The starting design is a 72-residue minibinder that lays two helices across the strands and neighbouring loops of a DUF2155 domain-containing protein from Rhodobacterales.

Target sequence: MRLRAALCAALLAVPAAAQEQVSHGTGAILRALDKVTGKVTDLDLPTNARMTFGRIEIVMTDCRFPEGNPSGDAYAFLEITEVGQEAPVFSGWMIASSPALSAMDHARYDVWVLRCTTI

Starting design: NEFREAFKKAYDNLVEFYRSLQKRLQDVNELLASSSSSSSSSSKLRRRQRRILKNMEYIRAILKAMERIARQ

Predicted structure:
């Protein structure tokens, strides 16, 4: 019994460095489009800050990028809400290199992640 | 593998093209903001803006279809 318990504990002691290959940004650069007016704007959004674009509000809660390569790719968790609605129109991860993978499906607005920022 | 590599390269090229359309849209918007209300110049720029937006929607739809194929 004790020998098997010690073996299980040793397997749980995997080094953290071997398990994590990302760094976290202090914000993100997003790109927002209004399809009706044609306006396209880059938004410099600090983590947990809220920004309004037209009739949507955007919050980014985490931006992750490959350690040592902040321009390589970016993974940002976004919550996007339309003014006057309680439920978000988008809630999830977006990936800079795969802009169609988890795209916001909205008739008027679109939002993309370009990169994480670190100041 | 040979097919998967070609598919990924085609996808990445479309993403680059999509990004270039976004940049061209920004450039057209800057020209619209700096032009007077002259009807001739502004009309041509607005038509170009709408064409870029249409092309962007078309490319976006292709990228979505390619994502669905890649997941199968």
């Amino acid at each position: 019994m004790r020998l098997r318990a010690a073996l299980c504990a040793a397997l749980l002691a995997v080094p953290a460095a071997a398990q994590e290959q990302v760094s976290h940004g202090t914000g993100a650069i997003l790109r927002a489009l209004d399809k009706v007016t044609g306006k396209v704007t880059d938004l410099d959004l600090p983590t947990n800050a809220r920004m309004t674009f037209g009739r949507i509000e955007i919050v980014m809660t985490d931006c992750r990028f490959p350690e040592g390569n902040p321009s390589g790719d970016a993974y940002a968790f976004l919550e996007i809400t339309e003014v006057g609605q309680e439920a978000p129109v988008f809630s999830g991860w977006m990936i800079a290199s795969s802009p169609a993978l988890s795209a916001m499906d909205h008739a008027r607005y679109d939002v993309w992640v370009l990169r994480c920022t670190t100041i | 593998n040979e097919f998967r590599e070609a598919f990924k390269k085609a996808y990445d090229n479309l993403v680059e093209f999509y990004r270039s359309l976004q940049k061209r849209l920004q450039d057209v918007n800057e020209l619209l903001a700096s032009s007077s209300s002259s009807s001739s110049s502004s009309s041509k720029l607005r038509r170009r803006q709408r064409r870029i937006l249409k092309n962007m929607e078309y490319i976006r739809a292709i990228l979505k279809a390619m994502e669905r194929i890649a997941r199968q």

All structures and binding outcomes here are predicted, and none is measured. Residues belong to the binder unless marked as the target's.

On the first helix, Tyr18 rests on target Trp112, Gln22 hydrogen-bonds to target Arg31, and Leu25 and Gln26 lie against target Val40. On the second, Leu53 covers target Leu33, Glu57 and Arg60 form salt bridges with target Lys35 and Asp110 respectively, and Glu67 meets the target loop at Ala100 and Leu101.

For the mutant carrying Arg19→Ser and Glu57→Arg, predicted affinity declines sharply. Arg19 gives up a hydrogen bond to the backbone of target Ala96, and the acid paired with target Lys35 becomes a base. Charge repulsion is a plausible cause, but the mutant cannot be placed reliably, so its contacts are unknown.

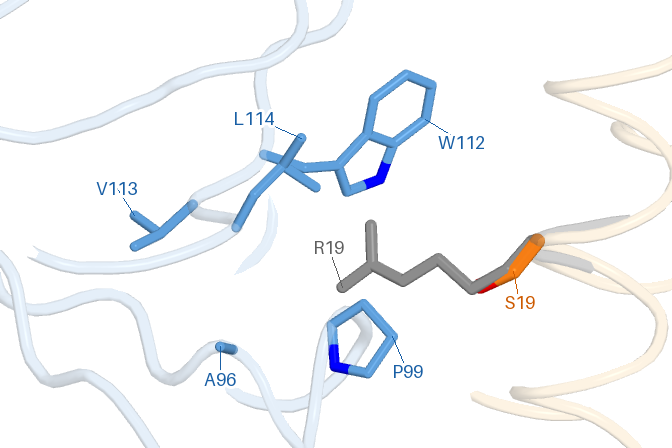
Arg19→Ser, overlaid on the earlier pose near target Ala96, Trp112 and Leu114, with the old side chain gray, the new one orange and target residues blue. Dashes in these pictures mark polar contacts in a single prediction; the text counts only contacts that most of the models share.

As far as binding the target goes, Val15→Leu with Gln26→Met is predicted to be beneficial. Leu15 keeps the contact with target Pro99, while Met26 extends beyond target Val40 to target Arg31 and Thr41. A flexible, nonpolar chain may fit this strand surface better than an amide, though either replacement could supply the gain. Both enter the working design.

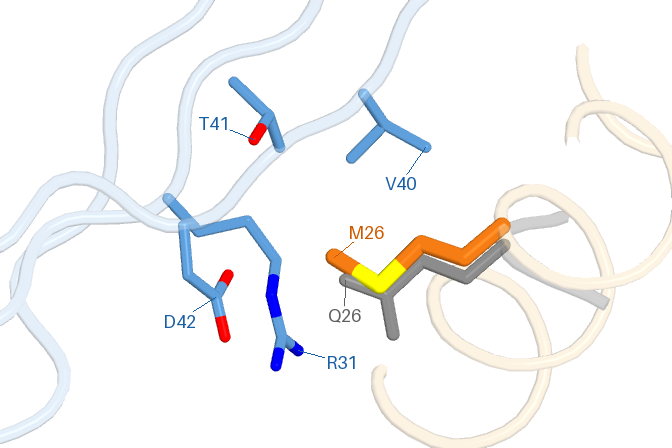
Gln26→Met beside target Arg31, Val40 and Thr41.

With Met26→Leu, modelled binding goes down steeply. Leucine retains target Val40 but loses target Arg31 and Thr41. Since both side chains are hydrophobic, the longer, unbranched reach of methionine appears to be what matters, and Met26 stays.

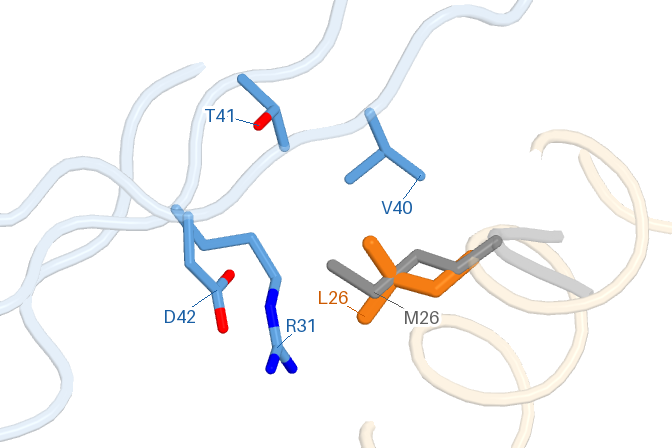
Met26→Leu beside target Arg31, Val40 and Thr41.

Glu57→Val is expected to weaken the complex greatly. Glutamate lies along target Lys35 and pairs with its charge, whereas the short, neutral valine finds no lasting partner. Contacts with target Trp112, Ala100 and Leu101 also slip, suggesting that the salt bridge helps seat the whole binder.

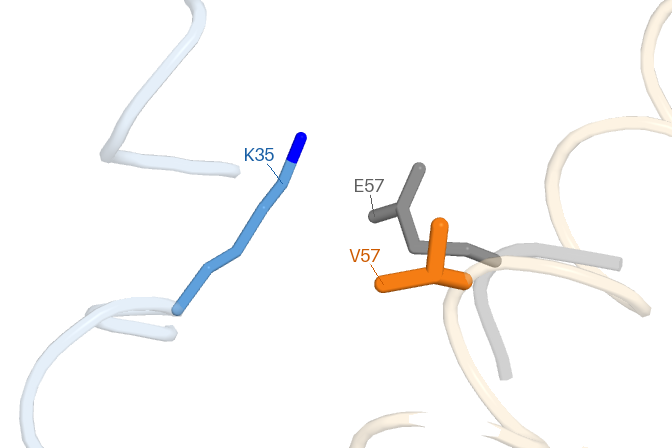
Glu57→Val opposite target Lys35.

If we introduce Met56→Leu, we see tighter predicted binding. This second-helix position is peripheral: methionine grazes target Leu33 and Trp112, and leucine only the former. Meanwhile Arg19 trades its backbone hydrogen bond at target Ala96 for contact with target Leu114. These small shifts do not clearly explain the gain, but Leu56 joins the working design.

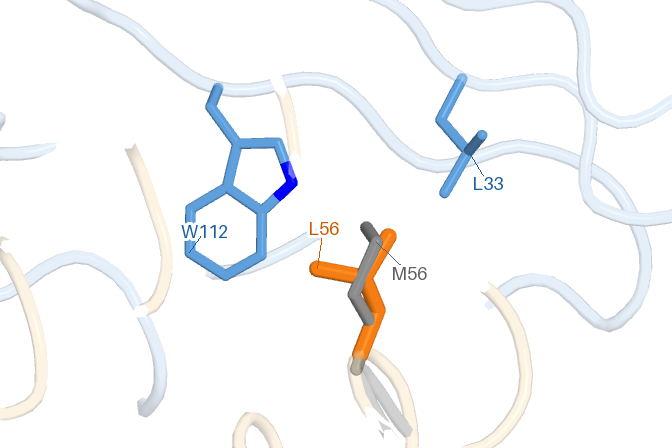
Met56→Leu near target Leu33 and Trp112.

For the mutant with Leu15→Thr and Glu67→Ile, computed affinity falls markedly. Thr15 keeps target Pro99 but not target Ser97, which Leu15 also reaches. Ile67 still touches target Ala100 and Leu101, but cannot make glutamate's hydrogen bonds to their backbone, and it loses target Ser98. Both replacements take contacts from the same loop, so either may be responsible.

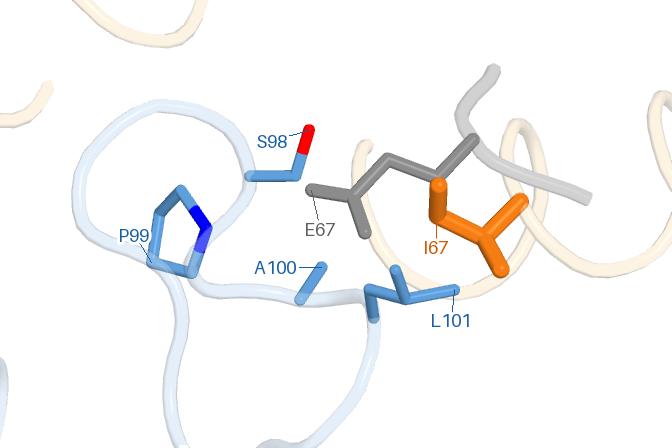
Glu67→Ile against the target loop from Ser98 to Leu101.

For predicted binding, Asn29→Asp with Arg68→Ile is strongly detrimental. Asn29 hydrogen-bonds to the backbone of target Gly38, while aspartate merely brushes that strand, perhaps because it lacks the amide's donor group. Ile68 also largely withdraws from target Leu101, and the two effects cannot be separated here.

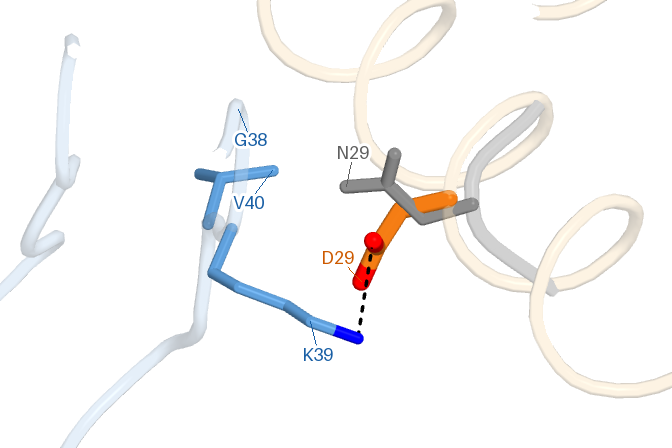
Asn29→Asp beside target Gly38, Lys39 and Val40.

With Met26→Leu and Gln49→Lys together, modelled binding goes down. Lys49 preserves glutamine's hydrogen bond to the backbone of target Thr37 and adds contact with target Gly38. Leu26 again loses target Arg31 and Thr41, and its earlier result alone makes it the likelier cause.

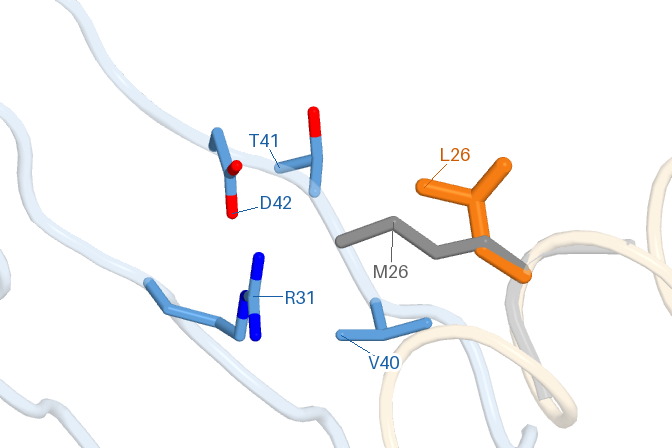
Met26→Leu with target Arg31, Val40, Thr41 and Asp42.

Leu53→Ala with Arg68→Glu is expected to weaken the complex considerably. Alanine is too short to replace leucine against target Leu33 and Gly38, which probably leaves a nonpolar patch uncovered. Glu68 keeps only a glancing contact with target Leu101.

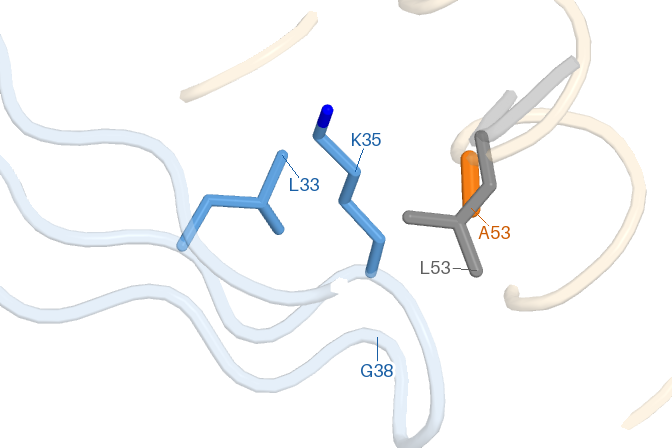
Leu53→Ala near target Leu33, Lys35 and Gly38.

If we introduce Leu15→Gln and Arg60→Ala, the prediction is much looser binding. The first puts a polar group where leucine meets target Ser97 and Pro99. The second removes the salt bridge to target Asp110 and a hydrogen bond to the backbone of target Met104. Either could be costly, but no dependable bound arrangement emerges to show the new contacts.

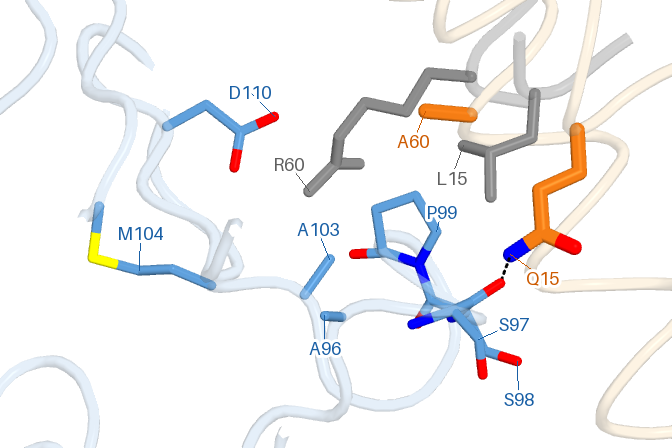
Leu15→Gln and Arg60→Ala with target Ser97, Pro99, Met104 and Asp110.

For the mutant combining Arg68→Glu and Arg71→Gln, predicted affinity holds roughly steady. Both new side chains lie on target Leu101, as the arginines do, so positive charge seems dispensable at this end of the second helix. That tolerance also points to Leu53→Ala as the main liability in the earlier pairing with Glu68. The working design keeps its arginines.

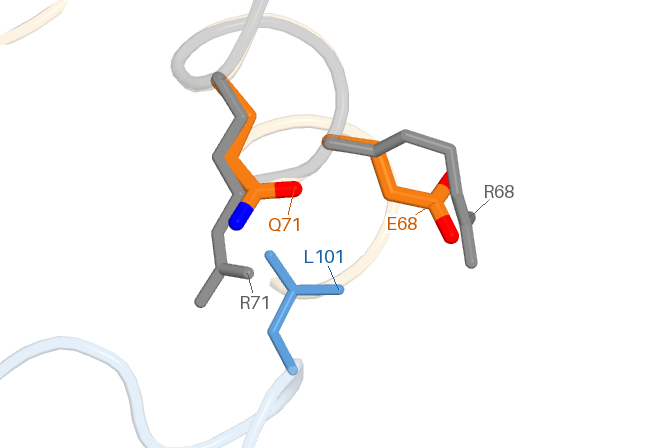
Arg68→Glu and Arg71→Gln around target Leu101.

As far as modelled binding goes, Asn29→Glu with Asn55→Arg is highly detrimental. Position 55 has no stable target contact in either form. Glu29 abandons the backbone of target Gly38 for a salt bridge with target Arg115, outside the usual site. The new ion pair apparently does not make up for the hydrogen bond, which both acids tried here lose.

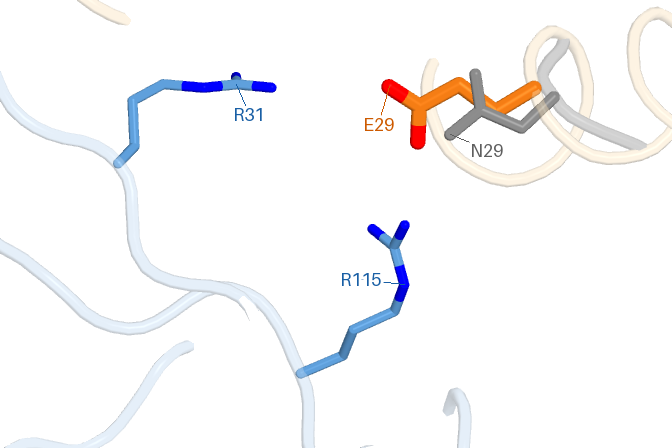
Asn29→Glu with target Arg31 and Arg115, the earlier binder overlaid on the mutant's pose.

With Tyr11→Lys and Glu67→Ile, computed binding drops a long way. Tyr11 only skims target Ser97 to Pro99, whereas Glu67 hydrogen-bonds to that loop's backbone. Losing the glutamate is the more obvious explanation, although the mutant's position is too uncertain to confirm it.

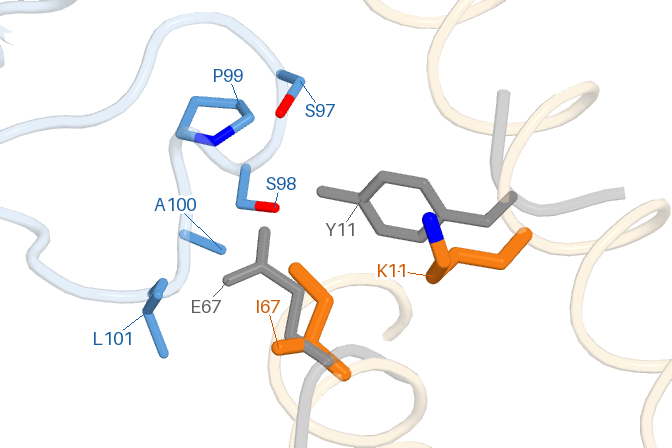
Tyr11→Lys and Glu67→Ile by the target loop from Ser97 to Leu101.

Arg68→Lys is expected to leave the strength of the complex essentially unchanged. Lysine makes less contact with target Leu101, and Arg19 regains its hydrogen bond to target Ala96. Close packing at position 68 seems to count for little, and the replacement is not kept.

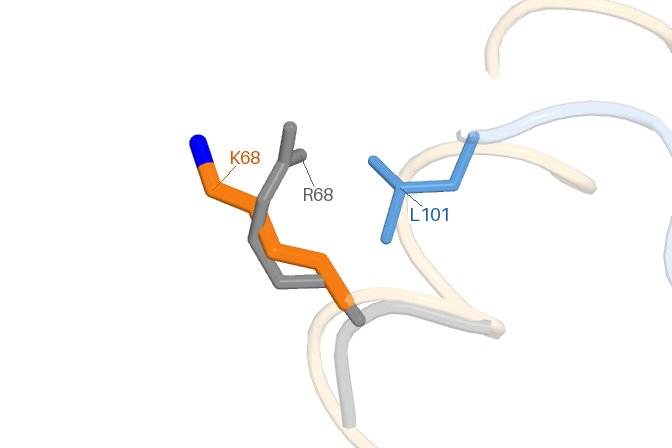
Arg68→Lys beside target Leu101.

If we introduce Tyr11→His and Arg60→Lys, we see tighter binding in the prediction. His11 stays marginal, near target Ser97 and Ser98. Lys60 keeps the salt bridge to target Asp110 and exchanges the hydrogen bond at target Met104 for packing against target Trp112, despite approaching the like charge of target Lys35. Glu67 also gains target Pro99. A cation that meets both an acid and an aromatic ring may suit this site, but neither replacement is tested alone. Both pass into the working design.

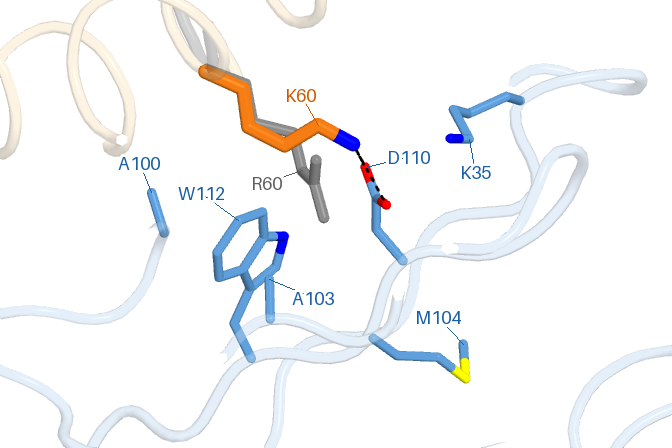
Arg60→Lys among target Lys35, Met104, Asp110 and Trp112.

For the mutant with Asp12→Thr and Lys64→Ile, computed affinity stays about level. Thr12 loses a faint contact with target Ser97, and Ile64 keeps target Ala100 while releasing target Leu101. New contacts from Lys60 to target Met104 and Asp110 may offset these losses. Neither replacement is carried forward.

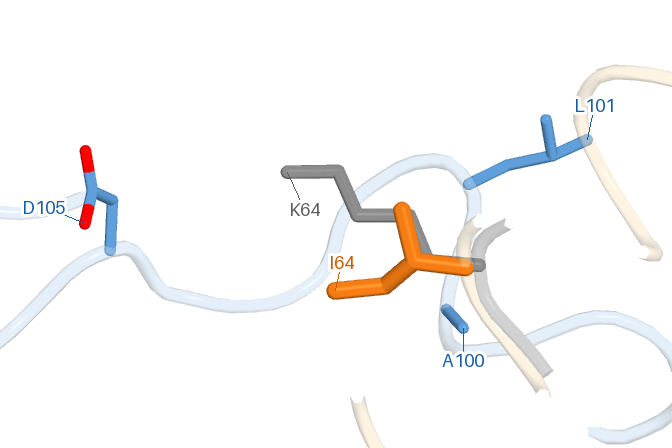
Lys64→Ile near target Ala100, Leu101 and Asp105.

For binding the target, Lys23→Gln with Glu67→Ile is predicted to be detrimental. Gln23 removes a positive charge from beside target Arg31, which should ease repulsion. However, Ile67 forfeits the backbone hydrogen bonds to target Ala100 and Leu101, along with contact at target Ser98 and Pro99. Every mutant containing Ile67 fares worse, which implicates it even though it never appears alone.

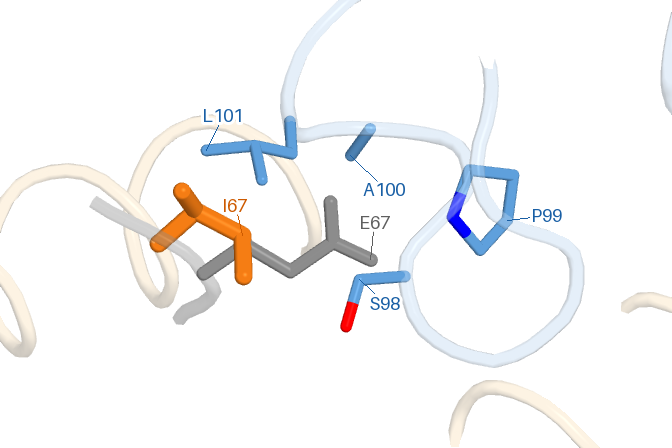
Glu67→Ile with target Ser98, Pro99, Ala100 and Leu101.

The best design overall carries Tyr11→His, Val15→Leu, Gln26→Met, Met56→Leu and Arg60→Lys. It is predicted to bind far better than the starting design, with a confidently modelled interface.

Final design: NEFREAFKKAHDNLLEFYRSLQKRLMDVNELLASSSSSSSSSSKLRRRQRRILKNLEYIKAILKAMERIARQ

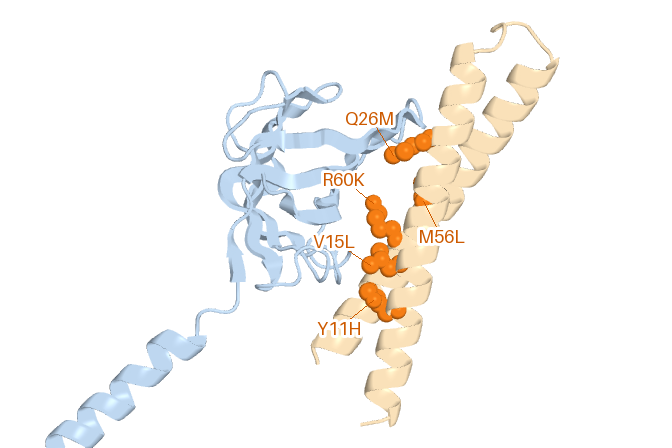
The final complex, with the target pale blue, the binder pale orange and the side chains that differ from the start as orange spheres.

Against this target, the predictions favor nonpolar side chains of sufficient reach: methionine at 26 across target Arg31, Val40 and Thr41, leucine at 53 on target Leu33, and leucine at 15 on target Pro99. Leucine is also preferred to methionine at the peripheral position 56. Tyr18, Gln22 and Leu25 remain in the interface but are untested.

Around this packing, they favor matched polar partners: glutamate at 57 for target Lys35, a base at 60 for target Asp110, asparagine at 29 for the backbone of target Gly38, and glutamate at 67 for the backbone of target Ala100 and Leu101. Positions 64, 68 and 71 appear more forgiving. The clearest replacements to avoid are leucine at 26 and valine at 57. Paired replacements also argue against polar residues at 15, acids at 29, alanine at 53 or 60, arginine at 57 and isoleucine at 67.